A threonine on a strand of the target, an S24 family peptidase from Neptunomonas, gave this site its character: its backbone paired directly with the backbone of the binder, an antibody Fv. Around it lay hydrophobic strand residues bordered by arginines and lysines.

Target sequence: MLNIIKVTGLSMSPVVSCGDFVIVRRTTRPKLGSIVVAIHPKYGQIIKRVVSLNDKEEFQLSGTNTNSISTQEMGWFPREACIGKVVLTIKKST

Starting Fv: VH: QITLKESGPTLVKPTQTLTLTCTVSGFSDPDPLINWIRQPPGKALEWLGVIDMYDFKAYNAAFMSRLTITKDNSKNQVVLTMNNMDPVDTATYYCARASVLDITLVIEYWGQGTLVTVSS VL: DIQMTQSPSSLSASVGDRVTITCKASQDIDSALAWYQQKPGKAPKLLIYDASSRHTGVPDRFSGSGYGTDFTFTISSLQPEDIATYFCQQVKKTPLTFGQGTKLEIK

This is the structural model for those sequences.
Amino acid sequence: MLNIIKVTGLSMSPVVSCGDFVIVRRTTRPKLGSIVVAIHPKYGQIIKRVVSLNDKEEFQLSGTNTNSISTQEMGWFPREACIGKVVLTIKKST
Amino acid sequence: QITLKESGPTLVKPTQTLTLTCTVSGFSDPDPLINWIRQPPGKALEWLGVIDMYDFKAYNAAFMSRLTITKDNSKNQVVLTMNNMDPVDTATYYCARASVLDITLVIEYWGQGTLVTVSS
Amino acid sequence: DIQMTQSPSSLSASVGDRVTITCKASQDIDSALAWYQQKPGKAPKLLIYDASSRHTGVPDRFSGSGYGTDFTFTISSLQPEDIATYFCQQVKKTPLTFGQGTKLEIK
């Protein structure tokens, strides 16, 4: 039920940094405000906060700055793209 | 029913190495997260580190230079090793299991603890 | 590291009183906060998780609230068996950190 995933991008800095690990509870039912790990067909693994849900159980993730992937650029994710909810961040020891 | 029990010496001299064993039984899921947490007398709890039953472990940076957590899955045991003990390390040491309740992490199951006194 | 600051450090109240304990996180932890009861010589017992959810078997006189950095734990009507020390804990990121505790006594 739990997965441990190494963070390799900067999509949630400073909340989650490259080299950190996240412990993930597997779920395909993301909730508004949760930080989730999702798979994007173009951008691969993304760790970001859920900002929208629709009646088709699709979700959108936060675009956090002008120099990264915007919410509009990521588009809507089907629920199956959600790997799970982040339940703990393991900070890199430095 | 999930139970955890700490065992090991209760008196250690300064500079010696402490070794404590946590025996875990009654698993409710296949991949428990076992934590070591200590409480100095009259003080706040301090988280030392965590290990899963595979290869993952993480330590509190304040202790990681002298702290090792290992496992023996054949005996359902998790072992804490802490080098160069000092009187300030006198504390009750707990092993504790994290659970996910309503998709949130929580330290749900605690051993009864063992008091380790460090004195000459 | 996220520091958890708990107040008051001690509290004396009468049976039937409403008791309130606060916990402040040095960083935003969303709702990733738990409350524990610890009786002398015993391990902590989980009461509240996710800031406001009661653990199984915990009486409904115990409650929690808060989000972000400011959290409150309440005993609505104090009972004699509630004599203990109470701790908050954040579970947002490592190292996991605890409040220094509130020692609760009955007058």

Every structure and binding outcome here was computed, not measured. Binder residues are marked VH or VL and numbered sequentially along each chain; unmarked residues belong to the target. Each trial was compared with the parent sequence, the best design up to that point.

## Trial 1: VH 33

The VH p.Leu33Asp variant was predicted to bind far less tightly than the parent sequence. In CDR-H1, the leucine had rested against Ile23; with aspartate, the Fv could not be placed reliably. Burying a carboxylate against a hydrocarbon side chain was probably too costly.

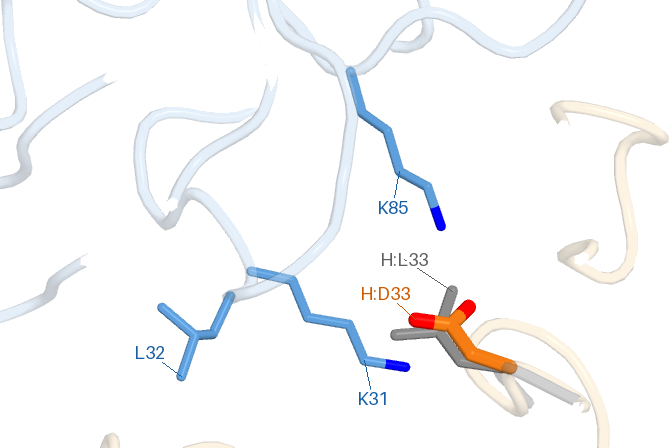
VH p.Leu33Asp, with the parent laid onto the new pose, shows the old side chain in gray, the new in orange, and target Lys31, Leu32 and Lys85 in blue. Throughout, dashed lines are the polar contacts of just the one model drawn; the text goes by what most predictions agree on, which may be fewer bonds.

## Trial 2: VH 105

The computed binding call for VH p.Leu105Asn was a large loss. This CDR-H3 leucine had covered Val87 and Leu88, and the variant had no dependable binding mode. Asparagine is similar in size, which suggested that its polarity was the problem.

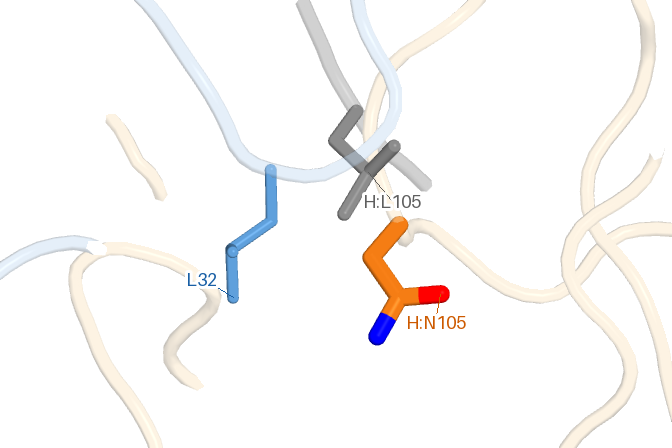
VH p.Leu105Asn appears with target Leu32, the parent overlaid on the new pose.

## Trial 3: VL 94

The binder with VL p.Thr94Trp was expected to bind far less avidly than the parent sequence. The CDR-L3 threonine had touched Leu88 and Ile90 while hydrogen-bonding to the backbones of Thr89 and Lys91. The variant's placement was uncertain, plausibly because an indole could not fit where the backbones ran so close.

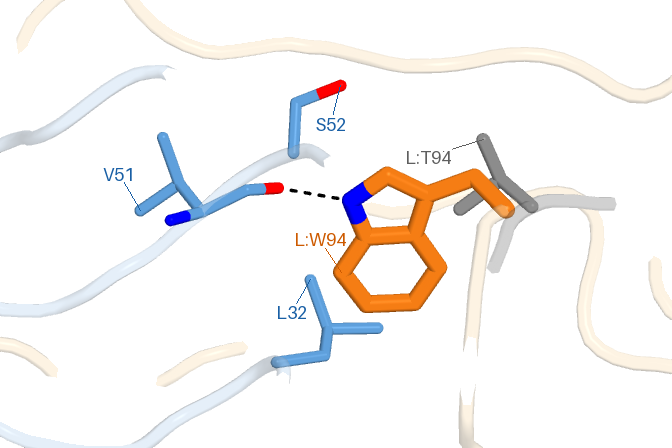
VL p.Thr94Trp appears with target Leu32, Val51 and Ser52, the parent overlaid on the new pose.

## Trial 4: VH 56 and 59

The VH p.Phe56Tyr + VH p.Tyr59Trp variant was predicted to lose much of its affinity. In CDR-H2, VH Phe56 had nestled among Ile4, Phe21 and Ile90, while VH Tyr59 only grazed Ser93. No trustworthy complex emerged. A hydroxyl in that oily patch may have been responsible, but the tryptophan could not be excluded.

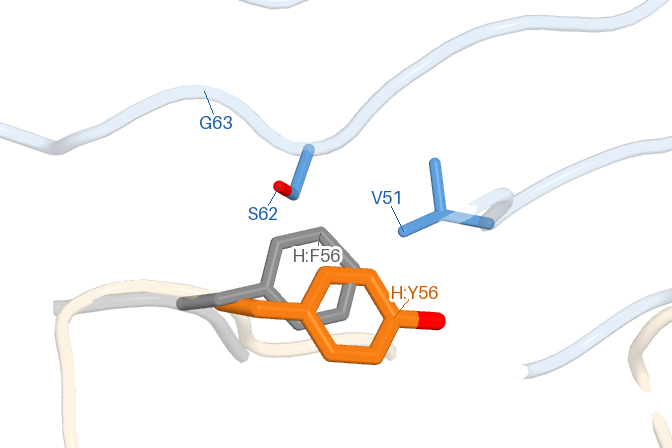
VH p.Phe56Tyr appears with target Val51, Ser62 and Gly63, the parent overlaid on the new pose.

## Trial 5: VL 92

As a result of VL p.Lys92Ser, predicted affinity was gained. The CDR-L3 lysine had held its positive charge near Arg49. Serine kept the backbone hydrogen bond to Thr89 and presumably relieved the repulsion. This variant became the parent sequence.

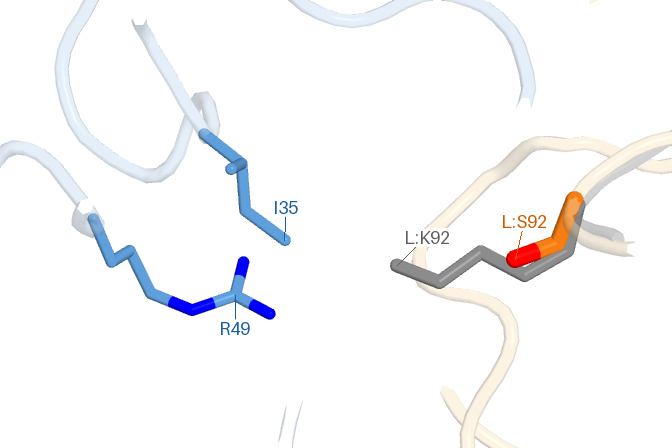
VL p.Lys92Ser is shown with target Ile35 and Arg49.

## Trial 6: VH 56 and VL 30

The modelled complex with VH p.Phe56Tyr + VL p.Asp30Glu was far weaker than that of the parent sequence. VL Asp30, in CDR-L1, had formed a salt bridge with Arg49; glutamate kept the charge but lengthened the side chain. The geometry was too doubtful to interpret. Suspicion fell again on the tyrosine, although it had not been tested alone.

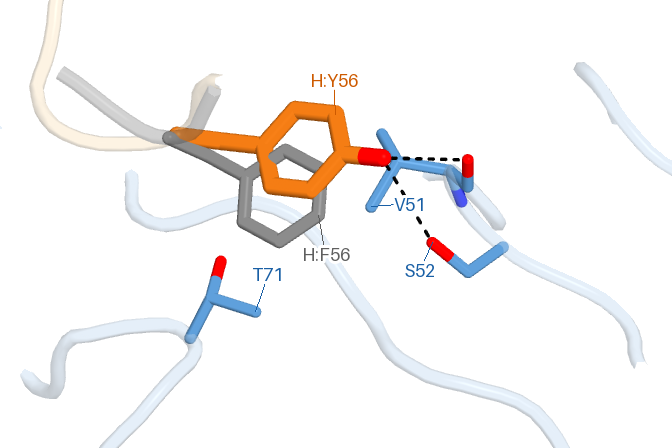
VH p.Phe56Tyr appears with target Val51, Ser52 and Thr71, the parent overlaid on the new pose.

## Trial 7: VH 98 and VL 93

The computed call for VH p.Ala98Phe + VL p.Lys93Gln was a gain. In CDR-H3, phenylalanine reached Leu88, where alanine had made no lasting contact. In CDR-L3, glutamine still lay against Thr89 and Lys91 but no longer set a like charge beside the latter. Elsewhere, VH Asp31 lost its packing and hydrogen bond with Leu2, and VH Leu33 left Ile23. Added burial, reduced repulsion or both could have outweighed those losses. Both edits were carried forward.

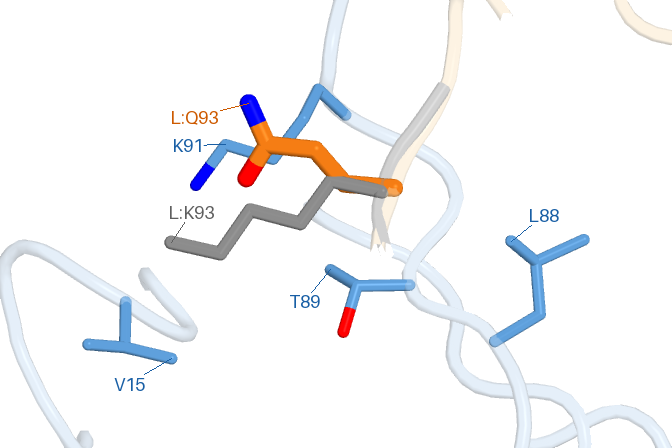
VL p.Lys93Gln is shown with target Val15, Leu88, Thr89 and Lys91.

## Trial 8: VH 102

The binder with VH p.Asp102Phe was expected to bind about as avidly as the parent sequence. The CDR-H3 aspartate had only brushed Arg25, and phenylalanine made a backbone hydrogen bond to it. Tolerance of so different a residue suggested that the side chain mattered little here. The edit was not kept.

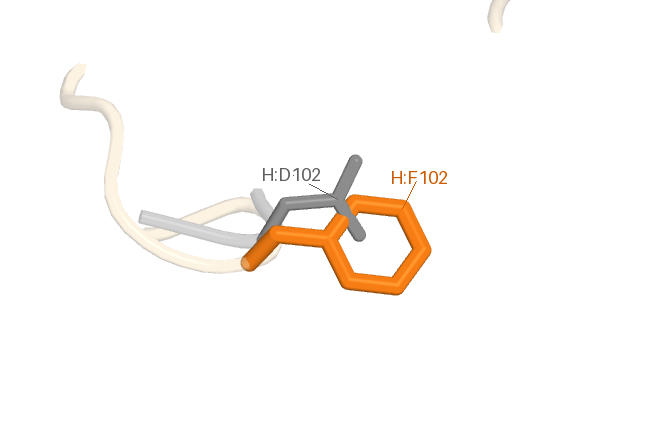
VH p.Asp102Phe is shown with no target residue near enough to draw.

## Trial 9: VH 52 and VL 91

The VH p.Asp52Leu + VL p.Val91Ser variant was predicted to keep roughly the same affinity. In CDR-H2, leucine traded a marginal contact with Ile4 for packing against Ile23, and neighbouring VH Met53 met Leu2 and Ile4. VL 91, in CDR-L3, skimmed Val87 and Leu88 either way. The contacts did not explain why the extra packing brought no benefit, and the parent sequence stood.

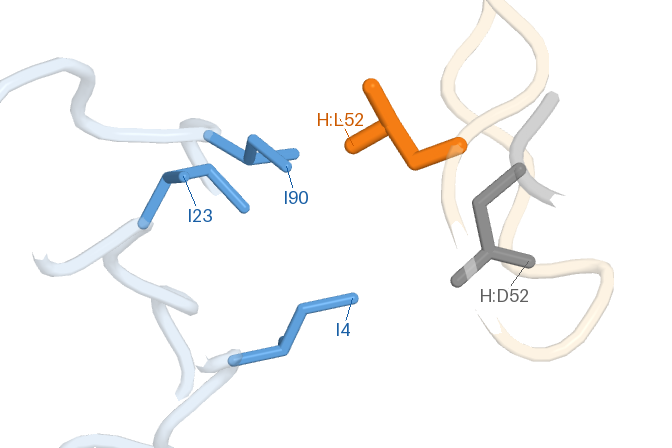
VH p.Asp52Leu is shown with target Ile4, Ile23 and Ile90.

## Trial 10: VH 56 and 103

With VH p.Phe56Arg + VH p.Ile103Met, predicted affinity fell sharply. Arginine retained Ile4 but gave up Phe21 and Ile90. In CDR-H3, methionine preserved the isoleucine's contacts with Arg25 and Lys85, including the backbone hydrogen bond, and added Thr27. Replacing an aromatic ring with a charge in the hydrophobic patch seemed the likelier cause, though the edits were not separated.

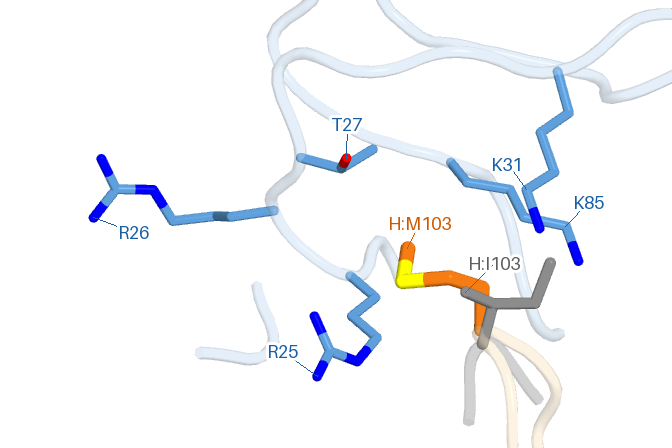
VH p.Ile103Met is shown with target Arg25, Thr27, Lys31 and Lys85.

## Trial 11: VL 93

The VL p.Gln93Glu variant was modelled as binding less tightly than the parent sequence. Both side chains lay against Thr89 and Lys91, so the contacts offered no explanation. An acid might have seemed a natural partner for Lys91, but no salt bridge appeared, perhaps leaving the cost of desolvating it unpaid.

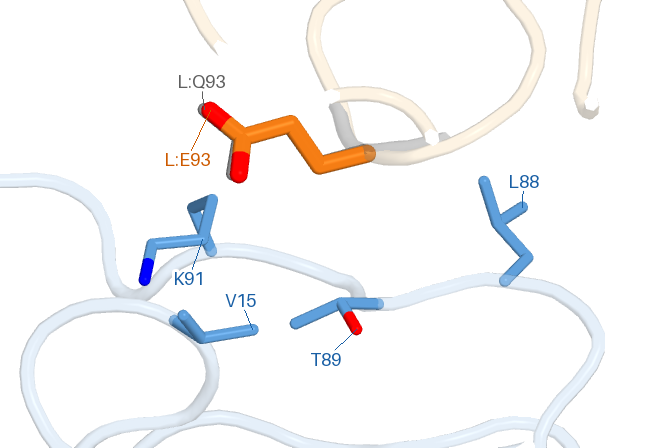
VL p.Gln93Glu is shown with target Val15, Leu88, Thr89 and Lys91.

## Trial 12: VL 91 and 92

The computed call for VL p.Val91Ser + VL p.Ser92Leu was essentially no change. VL 91 stayed at the fringe of Val87 and Leu88, and leucine at VL 92 kept the hydrogen bond to Thr89. That bond used only backbone atoms, which probably let different neutral side chains serve. Neither edit was retained.

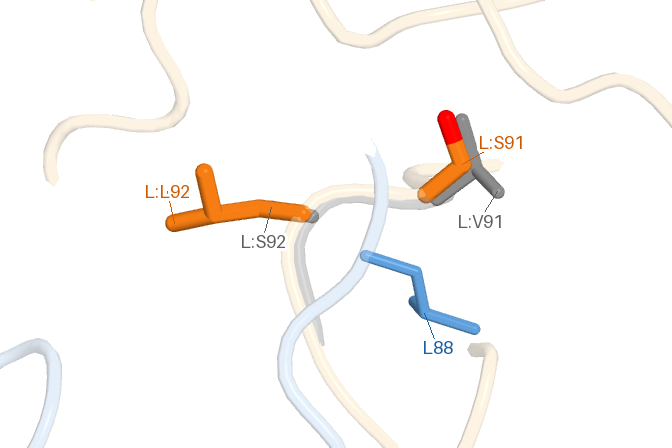
VL p.Val91Ser + VL p.Ser92Leu is shown with target Leu88.

## Trial 13: VH 103 and VL 92

The binder with VH p.Ile103Asp + VL p.Ser92Lys was expected to bind more avidly than the parent sequence. Aspartate gave up packing against Lys85 but kept the backbone hydrogen bond to it, stayed against Arg25, and formed salt bridges with Arg25 and Lys31. VH Leu33 regained Ile23, and VH Asp52 settled against Ile4.

The lysine restored the like charge near Arg49 whose removal had helped in trial 5. The new salt bridges plausibly outweighed that penalty, although the aspartate was not tested alone. The pair entered the parent sequence.

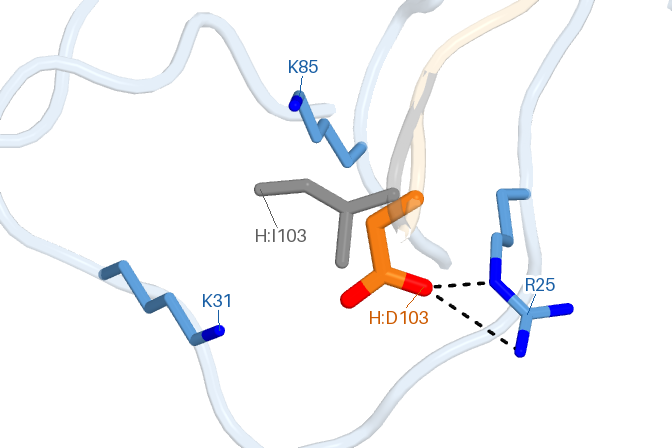
VH p.Ile103Asp is shown with target Arg25, Lys31 and Lys85.

## Trial 14: VH 31 and 98

The VH p.Asp31Asn + VH p.Phe98Ile variant was predicted to lose affinity. Neither residue at VH 31, in CDR-H1, engaged the target consistently. Isoleucine at VH 98 lost the contact with Leu88, and VH Leu33 slipped off Ile23. Since alanine had also missed Leu88, the ring's reach may have mattered, but an effect of the asparagine remained possible.

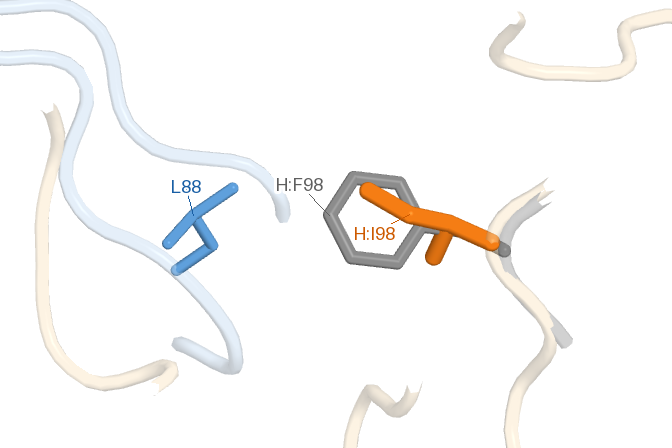
VH p.Phe98Ile is shown with target Leu88.

## Trial 15: VH 103 and VL 94

As a result of VH p.Asp103Ser + VL p.Thr94Val, much of the predicted affinity was lost. Serine removed the charge that had paired with Arg25 and Lys31. Valine kept threonine's shape but lacked the hydroxyl to bond with the Lys91 backbone. The Fv found no convincing position, and either edit could have been responsible.

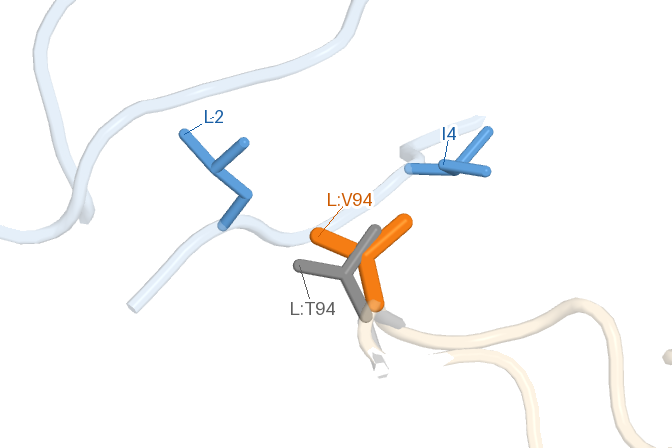
VL p.Thr94Val appears with target Leu2 and Ile4, the parent overlaid on the new pose.

## Trial 16: VH 104 and VL 91

The modelled complex with VH p.Thr104Val + VL p.Val91Ser was about as tight as that of the parent sequence. VH 104, in CDR-H3, remained in glancing contact with Lys85 and Val87, as did VL 91 with Val87 and Leu88. VH Leu105 picked up Ile23 and VL Thr94 picked up Leu88, while VH Asp52 left Ile4. Both edited positions appeared peripheral, and the edits were not kept.

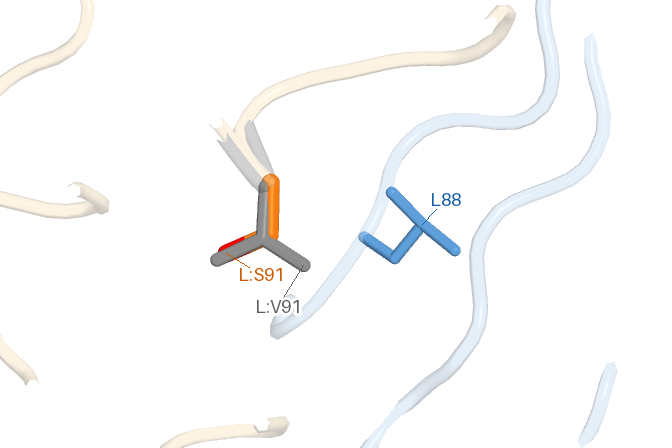
VL p.Val91Ser is shown with target Leu88.

## The best design and the site's preferences

The best design was that of trial 13, predicted to bind far better than the starting Fv. It differed by VH p.Ala98Phe + VH p.Ile103Asp + VL p.Lys93Gln, with VL 92 back at lysine, and its interface was modelled with confidence.

Final Fv: VH: QITLKESGPTLVKPTQTLTLTCTVSGFSDPDPLINWIRQPPGKALEWLGVIDMYDFKAYNAAFMSRLTITKDNSKNQVVLTMNNMDPVDTATYYCARFSVLDDTLVIEYWGQGTLVTVSS VL: DIQMTQSPSSLSASVGDRVTITCKASQDIDSALAWYQQKPGKAPKLLIYDASSRHTGVPDRFSGSGYGTDFTFTISSLQPEDIATYFCQQVKQTPLTFGQGTKLEIK

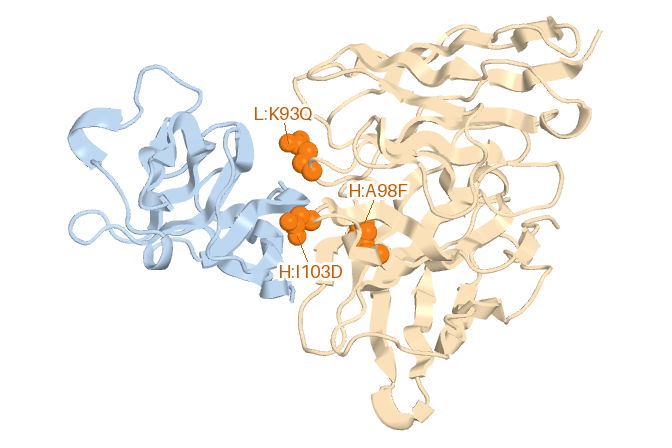
The whole final complex shows the target in pale blue, the binder in pale orange, and the side chains that differ from the start as orange spheres.

The predictions favored a hydrophobic centre: VH Phe56 against Ile4, Phe21 and Ile90, VH Leu33 against Ile23, VH Leu105 over Val87 and Leu88, and probably a large ring at VH 98 to reach Leu88. Beside it, they favored CDR-L3 paired with the Thr89 backbone, with threonine at VL 94 and neutral glutamine at VL 93. At the basic rim, the best design set VH Asp103 against Arg25 and Lys31, and VL Asp30 against Arg49. Serine was preferred to lysine at VL 92, and combining it with VH Asp103 remained untested. VH 52, 102 and 104 and VL 91 tolerated the replacements tried.

The predictions disfavored polar replacements for the two leucines, bulk at VL 94 and an acid at VL 93. They also went against every variant that replaced VH Phe56, even with tyrosine, though each of those carried a second edit.